A binder at this site on a GCN5-related N-acetyltransferase from Alphaproteobacteria faced a mixed chemical problem: the surface combined hydrophobic patches, basic side chains and exposed backbone groups that would need new hydrogen-bond partners once water was displaced. All structures here were computer models of the two proteins together, and all outcomes were predictions drawn from them, not measurements.

Target sequence: MREAGAGVTNAWRMARLDDVARIARLSNSIHILFPEREEVFAEKVRLSPEGCQVLEADDRIVGYILSHRWRRQSPAALDSLLGELPAKADCWYIHDLGMGAGARGTGAATEIVGRIIRAAERERLPVVALVAIAGAIGFWRKLGFQVVVAKGLAAKLREYGENAVYMELTLGAAGVASPS

Starting minibinder, 66 residues: MNVEYTQQEAKEALADIISAYKEVNKNYGPDDEDAEQVMRALRAAILFLGPRVSEEAYQAVKEFLA

Predicted complex (target, then binder):
């Protein structure tokens, strides 16, 4: 263990391309039934450097977030390339947020979601969106995300598993000062 | 995403998700495929959270969903 005033702590940083193999291995160990190829992760890191971050502890990657600008109610298929980000995004989409053992329950997930929300607000996007599996719904609801009954998404959501749901967090209050 | 809940967090989440379940159930008909996907996810979340609160809560949620 290193000493010094800086100490070794869990900290989020932007992902780099040389993190991709480790991100993919961690993600695939969490999502055993839904593995994704390394190029899918690499593409997101290239296209969305601010939205793709890793949680580092003692030179290990113990958590990650993969997120990017996107279109509402259009979750991408798993293990697929985005190609490009939309010219006119109307949401910030969180593709995945994974925490390894030992990193869960530390507040790190809440911290990075807060950072993504602030990034989306700076870009004046109306929504942060995601697909949650059942065990995570409570976490996302505590952060203000709401389940959405989105027309035509049932088949796509079944690709994520029987118990997945599309959720959105609306940014900006409905009572924003009158535009008149 | 793999979430660990404390007992108190599970209790708060359970109450909140039951409220969401009731709202969707009230606002959509039984033939709505998209609503049924949401209802299935909410039922699974309720069953996931119940035992993390207590054995009594788990039994109560099973009765609620029956």
């Amino acid at each position: 263990m290193r000493e010094a005033g800086a100490g070794v702590t869990n900290a989020w940083r932007m992902a780099r391309l040389d993190d991709v193999a480790r991100i993919a291995r961690l993600s695939n160990s969490i999502h055993i039934l839904f593995p994704e190829r390394e190029e899918v992760f690499a593409e997101k890191v290239r296209l969305s450097p601010e939205g793709c971050q890793v949680l580092e502890a003692d030179d290990r990657i113990v958590g990650y977030i993969l997120s990017h600008r996107w279109r509402r109610q259009s979750p991408a298929a798993l293990d697929s390339l985005l190609g490009e980000l939309p010219a006119k995004a109307d949401c910030w989409y969180i593709h995945d947020l994974g925490m390894g053992a030992g990193a869960r329950g530390t507040g790190a997930a809440t911290e990075i979601v807060g950072r993504i929300i602030r990034a989306a607000e700076r870009e004046r996007l109306p929504v942060v969106a995601l697909v949650a599996i059942a065990g995570a719904i409570g976490f996302w609801r505590k952060l203000g995300f709401q389940v959405v009954v989105a027309k035509g998404l049932a088949a796509k959501l079944r690709e994520y598993g029987e118990n997945a749901v599309y959720m959105e967090l609306t940014l900006g209050a409905a009572g924003v000062a009158s535009p008149s | 995403m793999n979430v660990e809940y404390t007992q108190q967090e599970a209790k708060e989440a359970l109450a909140d998700i039951i409220s969401a379940y009731k709202e969707v159930n009230k606002n959509y008909g039984p033939d709505d495929e998209d609503a049924e996907q949401v209802m299935r996810a909410l039922r699974a979340a309720i069953l996931f959270l119940g035992p993390r609160v207590s054995e009594e809560a788990y039994q109560a949620v099973k009765e609620f969903l029956a």

## Step 1: E33Y

Glu33, in the binder's second helix, only grazed target Ala154. In the E33Y variant, the predicted interaction with the target was greatly weakened. The variant could not be placed reliably on the target, leaving the cause unclear, and the starting design remained the parent sequence.

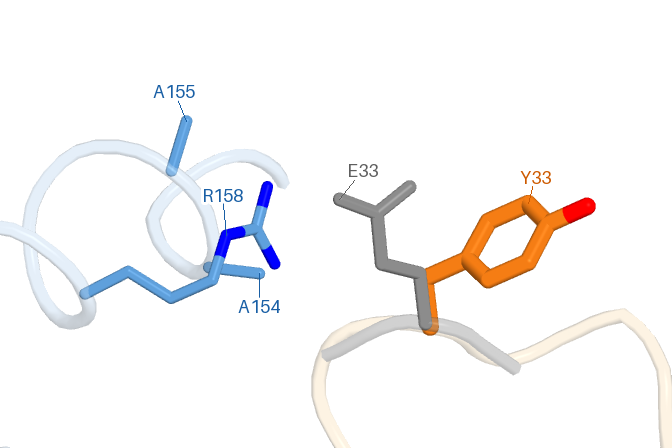
E33Y laid onto the earlier pose near target Ala154, Ala155 and Arg158, with the old side chain gray, the new one orange and target residues blue. Throughout, dashed lines are the polar contacts of just the one model drawn; only those that persist from model to model count as bonds in the text.

## Step 2: K11R

Lys11, in the binder's first helix, had no stable contact with the target. K11R was a predicted improvement on the parent sequence and was carried forward. Arginine made no lasting contact either, so the interface did not explain the gain.

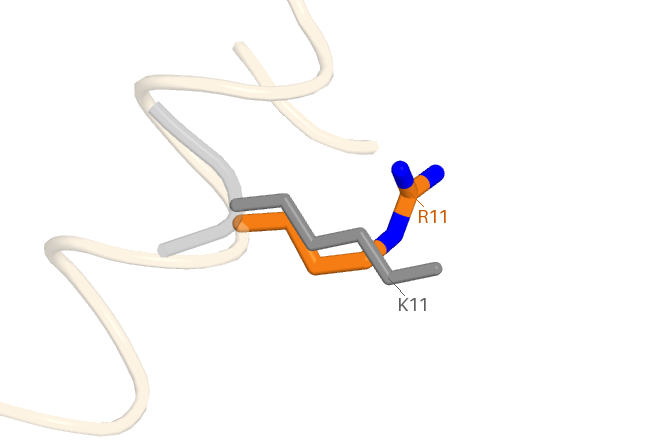
K11R, with no target residue near enough to be drawn.

## Step 3: L49H

Binder Leu49, in the second helix, lacked a consistent partner on the target. When L49H was introduced, predicted binding improved, and the edit was kept. Histidine brushed target Gly135 and Gly138. Elsewhere, binder Tyr5 lost its hydrogen bond to target Gly138, binder Gln37 left target Leu157, and binder Arg40 no longer lay close to target Arg158. Less charge repulsion may have helped, although the arginines were close again in a later model.

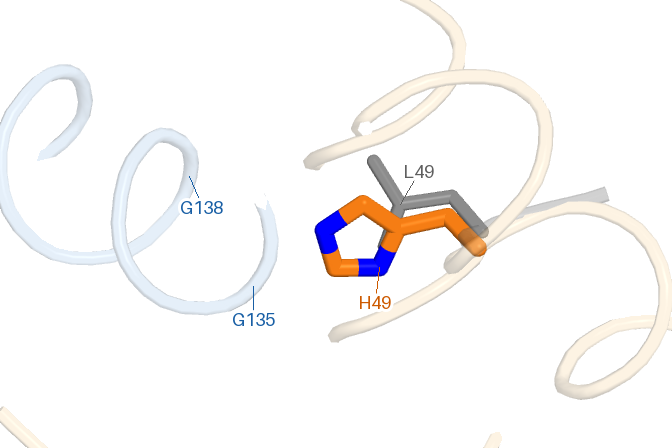
L49H beside target Gly135 and Gly138.

## Step 4: A20V and A45E

Binder Ala20, in the first helix, rested on target Arg141, while binder Ala45, in the second, lay against target Ala134 and Ile137. The binder bearing A20V and A45E was predicted to engage the target more tightly than the parent sequence, and both edits were retained.

Val20 reached target Val147 as well as Arg141. Glu45 packed against target Gly135 and Ile137 and hydrogen-bonded to the backbone of both and of Gly138. These residues lay around the start of a helix, where free amide groups generally suit a carboxylate. Either this pairing or the added valine packing could have helped, since neither edit was tried alone.

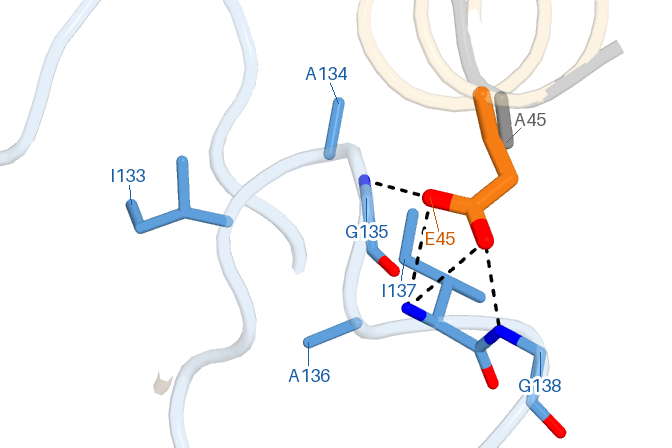
A45E beside the target stretch from Ile133 to Gly138.

## Step 5: D34Y

Binder Asp34, in the second helix, sat against target Ala150, Lys151 and Gly152 and hydrogen-bonded to the backbone of Gly152, Leu153 and Ala154. In the D34Y variant, the modelled interaction was weakened, and the edit was dropped.

Tyrosine packed against target Val149, Leu153, Ala154 and Leu157 and bonded to the backbone of Tyr166, but the original hydrogen bonds vanished and packing shifted along the binder helix. Aspartate probably capped the start of a target helix, a role that a larger hydrophobic surface did not replace.

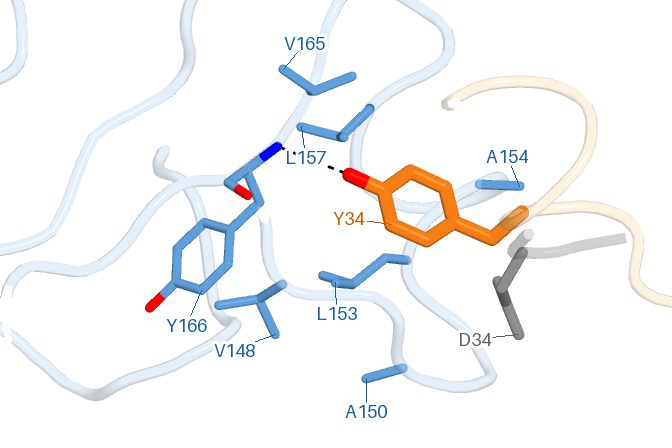
D34Y among target Ala150, Leu153, Ala154, Leu157 and Tyr166.

## Step 6: A13F and F48Y

Binder Ala13, in the first helix, skimmed target Gly138, and binder Phe48, in the second, covered target Gly135. Together, A13F and F48Y were a predicted regression from the parent sequence, and neither was kept. Phe13 packed against target Gly138, Phe139 and Lys142, and Tyr48 stayed on Gly135, but binder Tyr5 lost its hydrogen bond to the Phe139 backbone. The new ring may have crowded Tyr5, though the effects of the edits could not be separated.

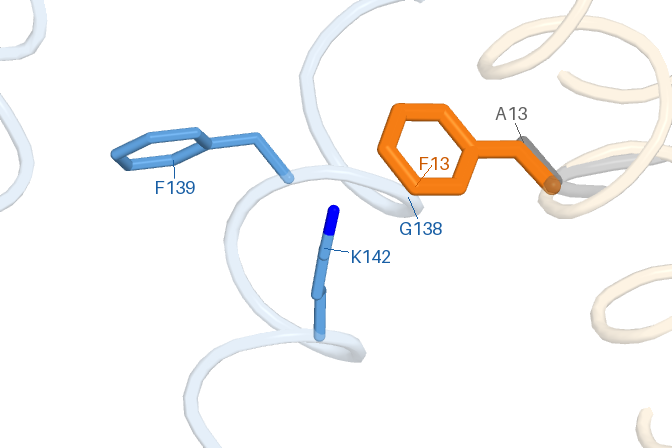
A13F near target Gly138, Phe139 and Lys142.

## Step 7: E33V

In the current parent sequence, Glu33 lay against target Ala154 and formed a salt bridge with Arg158. With E33V introduced, predicted binding stayed about the same, and the edit was not adopted. Valine kept only a glancing contact with Ala154, suggesting that the salt bridge added little.

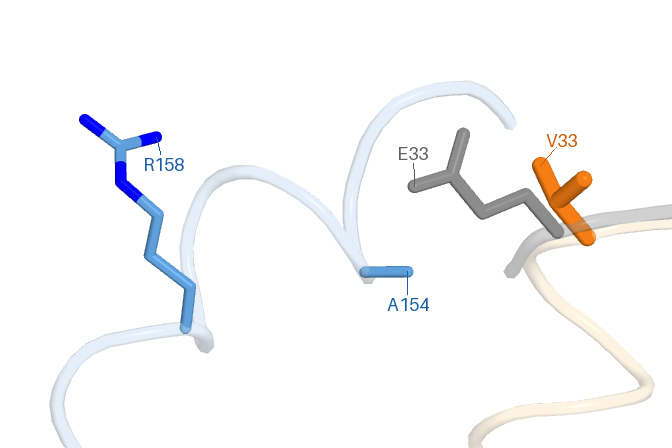
E33V near target Ala154 and Arg158.

## Step 8: A41Q

Binder Ala41, in the second helix, nestled against target Asn163 and Val165. The binder bearing A41Q was predicted to engage the target less tightly than the parent sequence, so alanine stayed. Glutamine kept those partners and hydrogen-bonded to the backbone of target Asn163 and Ala164, while binder Ala44 lost contact with Asn163. Accommodating a longer, polar side chain probably cost more than the new bonds returned.

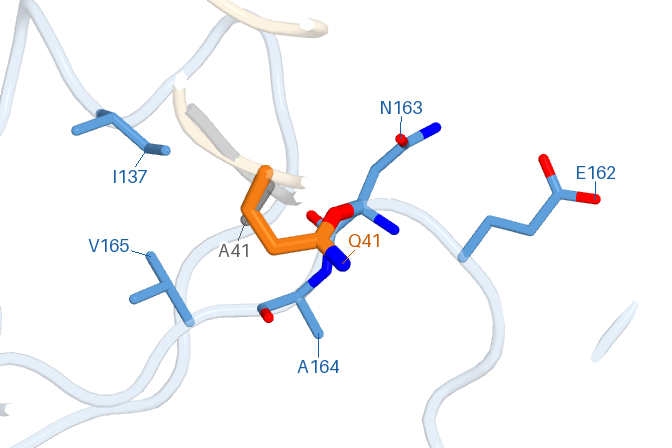
A41Q with target Ile137 and Glu162 to Val165.

## Step 9: Q37E

Binder Gln37, in the second helix, touched target Ala154 and Leu157 and hydrogen-bonded to the backbone of Glu162 and Ala164. The computed verdict on Q37E was neutral for binding, and the parent sequence stood. Glutamate stayed on Ala154 and formed a salt bridge with target Arg158, which may have offset the loss of the hydrogen bonds and of some packing.

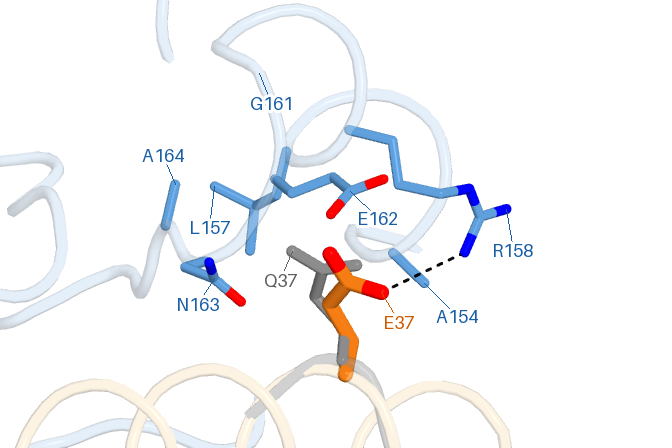
Q37E among target Ala154, Leu157, Arg158, Glu162 and Ala164.

## Step 10: V38K

Binder Val38, in the second helix, sat on a patch formed by target Val147, Val149 and Val165. In the V38K variant, the predicted interaction was severely weakened, and the edit was discarded. Lysine still reached Val147 and Val149 but not Val165. Binder Tyr28 also came off target Val149, and binder Asp34 stopped packing against target Gly152. The likely cause was a charge placed among hydrocarbon side chains with nothing to neutralize it.

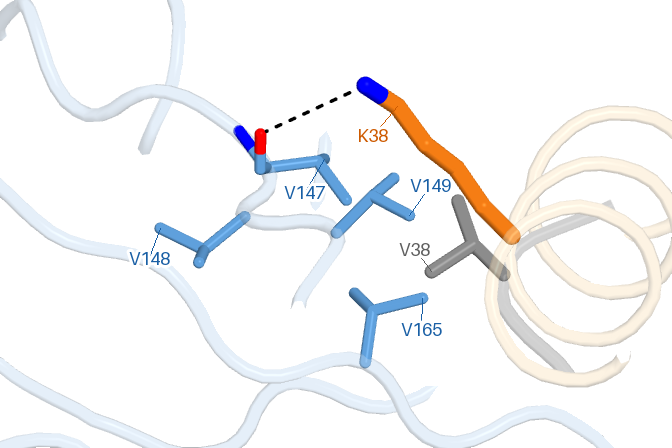
V38K facing target Val147, Val148, Val149 and Val165.

## Step 11: A13S and Y28F

Binder Ala13 had only a faint contact with target Gly138, and Tyr28, in a binder loop, leaned on target Val149. A13S with Y28F brought no appreciable predicted change from the parent sequence, and neither was taken up. Both contacts persisted, and binder Tyr5 gained packing against Gly138. The Tyr28 hydroxyl thus seemed dispensable, at least in this pairing.

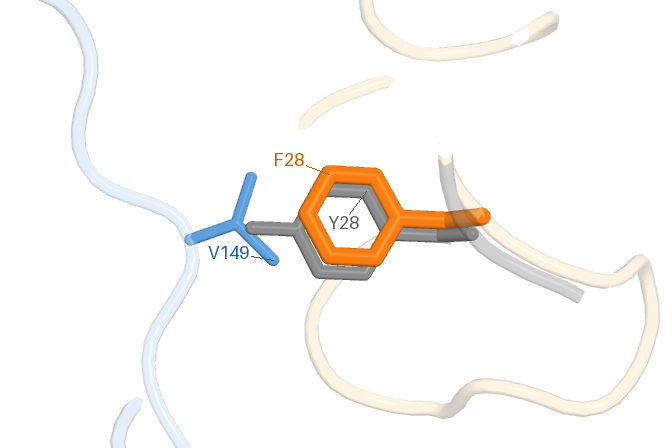
Y28F beside target Val149.

## Step 12: E9R and A35F

Binder Glu9, in the first helix, just reached target Lys142, and binder Ala35, in the second, just reached target Val149. When E9R and A35F were introduced, predicted binding weakened sharply, and both were rejected.

Arg9 had no stable target contact, and Phe35 still only grazed Val149. Binder Glu45 gained a hydrogen bond to the backbone of target Ala136, but binder Met1 lost its packing against target Leu97, Phe139 and Trp140. That loss may explain the decline, but it could not be assigned to either the charge reversal or the added bulk.

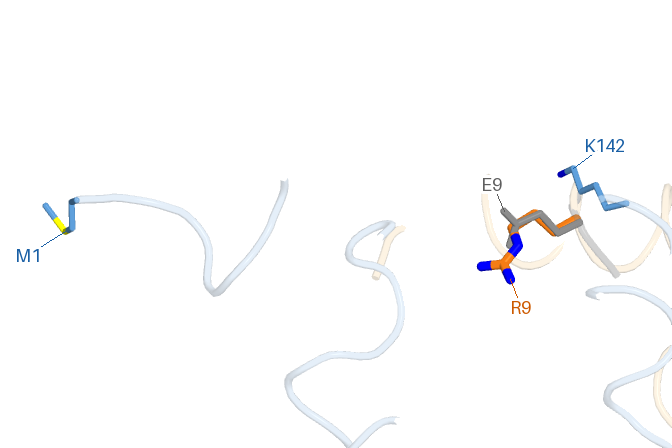
E9R with the target's Met1 and Lys142.

## Step 13: Q37I

Binder Gln37 linked target Ala154 and Leu157 with the backbone of Glu162 and Ala164. The binder bearing Q37I was expected to engage the target about as tightly as the parent sequence, which was retained. Isoleucine gave up the hydrogen bonds and packed against target Ala154, Leu157 and Arg158. As with glutamate, one kind of contact apparently stood in for another.

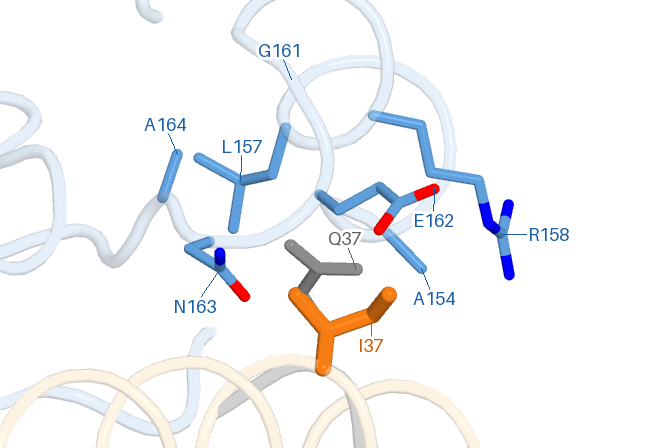
Q37I among target Ala154, Leu157, Arg158, Glu162 and Ala164.

## Step 14: A41G

The methyl group of binder Ala41, a residue resting on target Asn163 and Val165, was removed by A41G. The edit was computed to be neutral for binding and was not carried forward. Glycine made only light contact with target Ile137, Asn163 and Val165. Taken with A41Q, this suggested that small size mattered more here than packing.

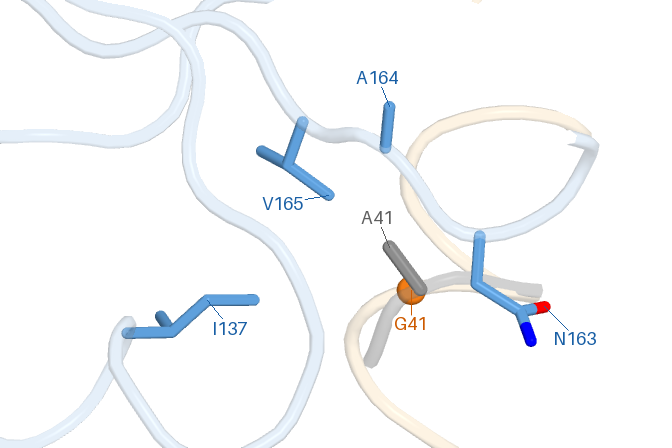
A41G near target Ile137, Asn163, Ala164 and Val165.

## Step 15: V20H and V24A

In the binder's first helix, Val20 lay against target Arg141 and Val147, and Val24 brushed target Val149. The predicted verdict on V20H with V24A was destabilizing for binding, so both valines stayed. His20 kept both partners and added a hydrogen bond to Arg141, but Ala24 had no lasting contact, and binder Val38 lost target Val165. Looser packing over the valine patch was a plausible cause, and either edit could have produced it.

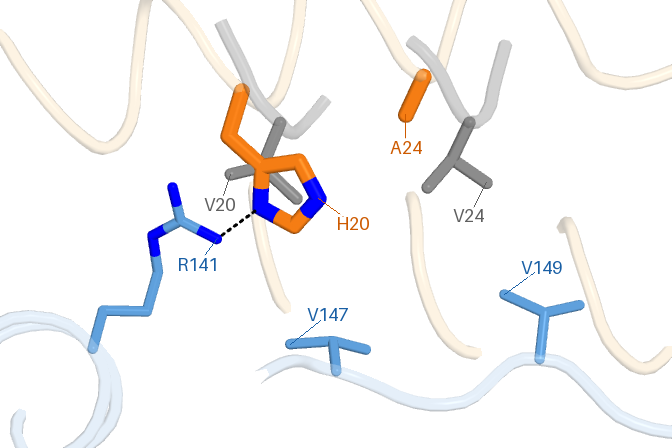
V20H and V24A with target Arg141, Val147 and Val149.

## The final design

The best design carried K11R, A20V, A45E and L49H. It was predicted to bind far better than the starting design, and its interface was modelled with confidence.

Final sequence: MNVEYTQQEAREALADIISVYKEVNKNYGPDDEDAEQVMRALRAEILFHGPRVSEEAYQAVKEFLA

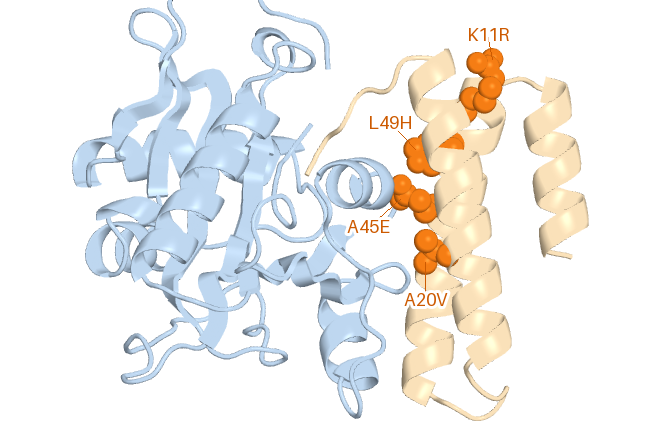
The final complex, with the target pale blue, the binder pale orange and side chains that differ from the start shown as orange spheres.

## What the predictions favored

The predictions favored carboxylates facing the backbone at the starts of target helices: binder Asp34 at target Gly152 to Ala154, and probably binder Glu45 at target Gly135 to Gly138, although it arrived together with Val20. They also favored hydrophobic cover for target Val147, Val149 and Val165, centered on binder Val38 and flanked by Val20 and an aromatic ring at position 28. The favored models kept binder Met1 against target Leu97, Phe139 and Trp140, and binder Tyr5 bonded to the nearby backbone, though neither was edited directly.

Elsewhere on the binder, position 41 suited a small residue, position 37 accepted glutamine, glutamate or isoleucine, and Arg11 and His49 were preferred despite little or no target contact. The predictions argued against lysine at 38, tyrosine at 33 or 34, glutamine at 41, and more generally against larger side chains that won local contacts while dislodging established ones.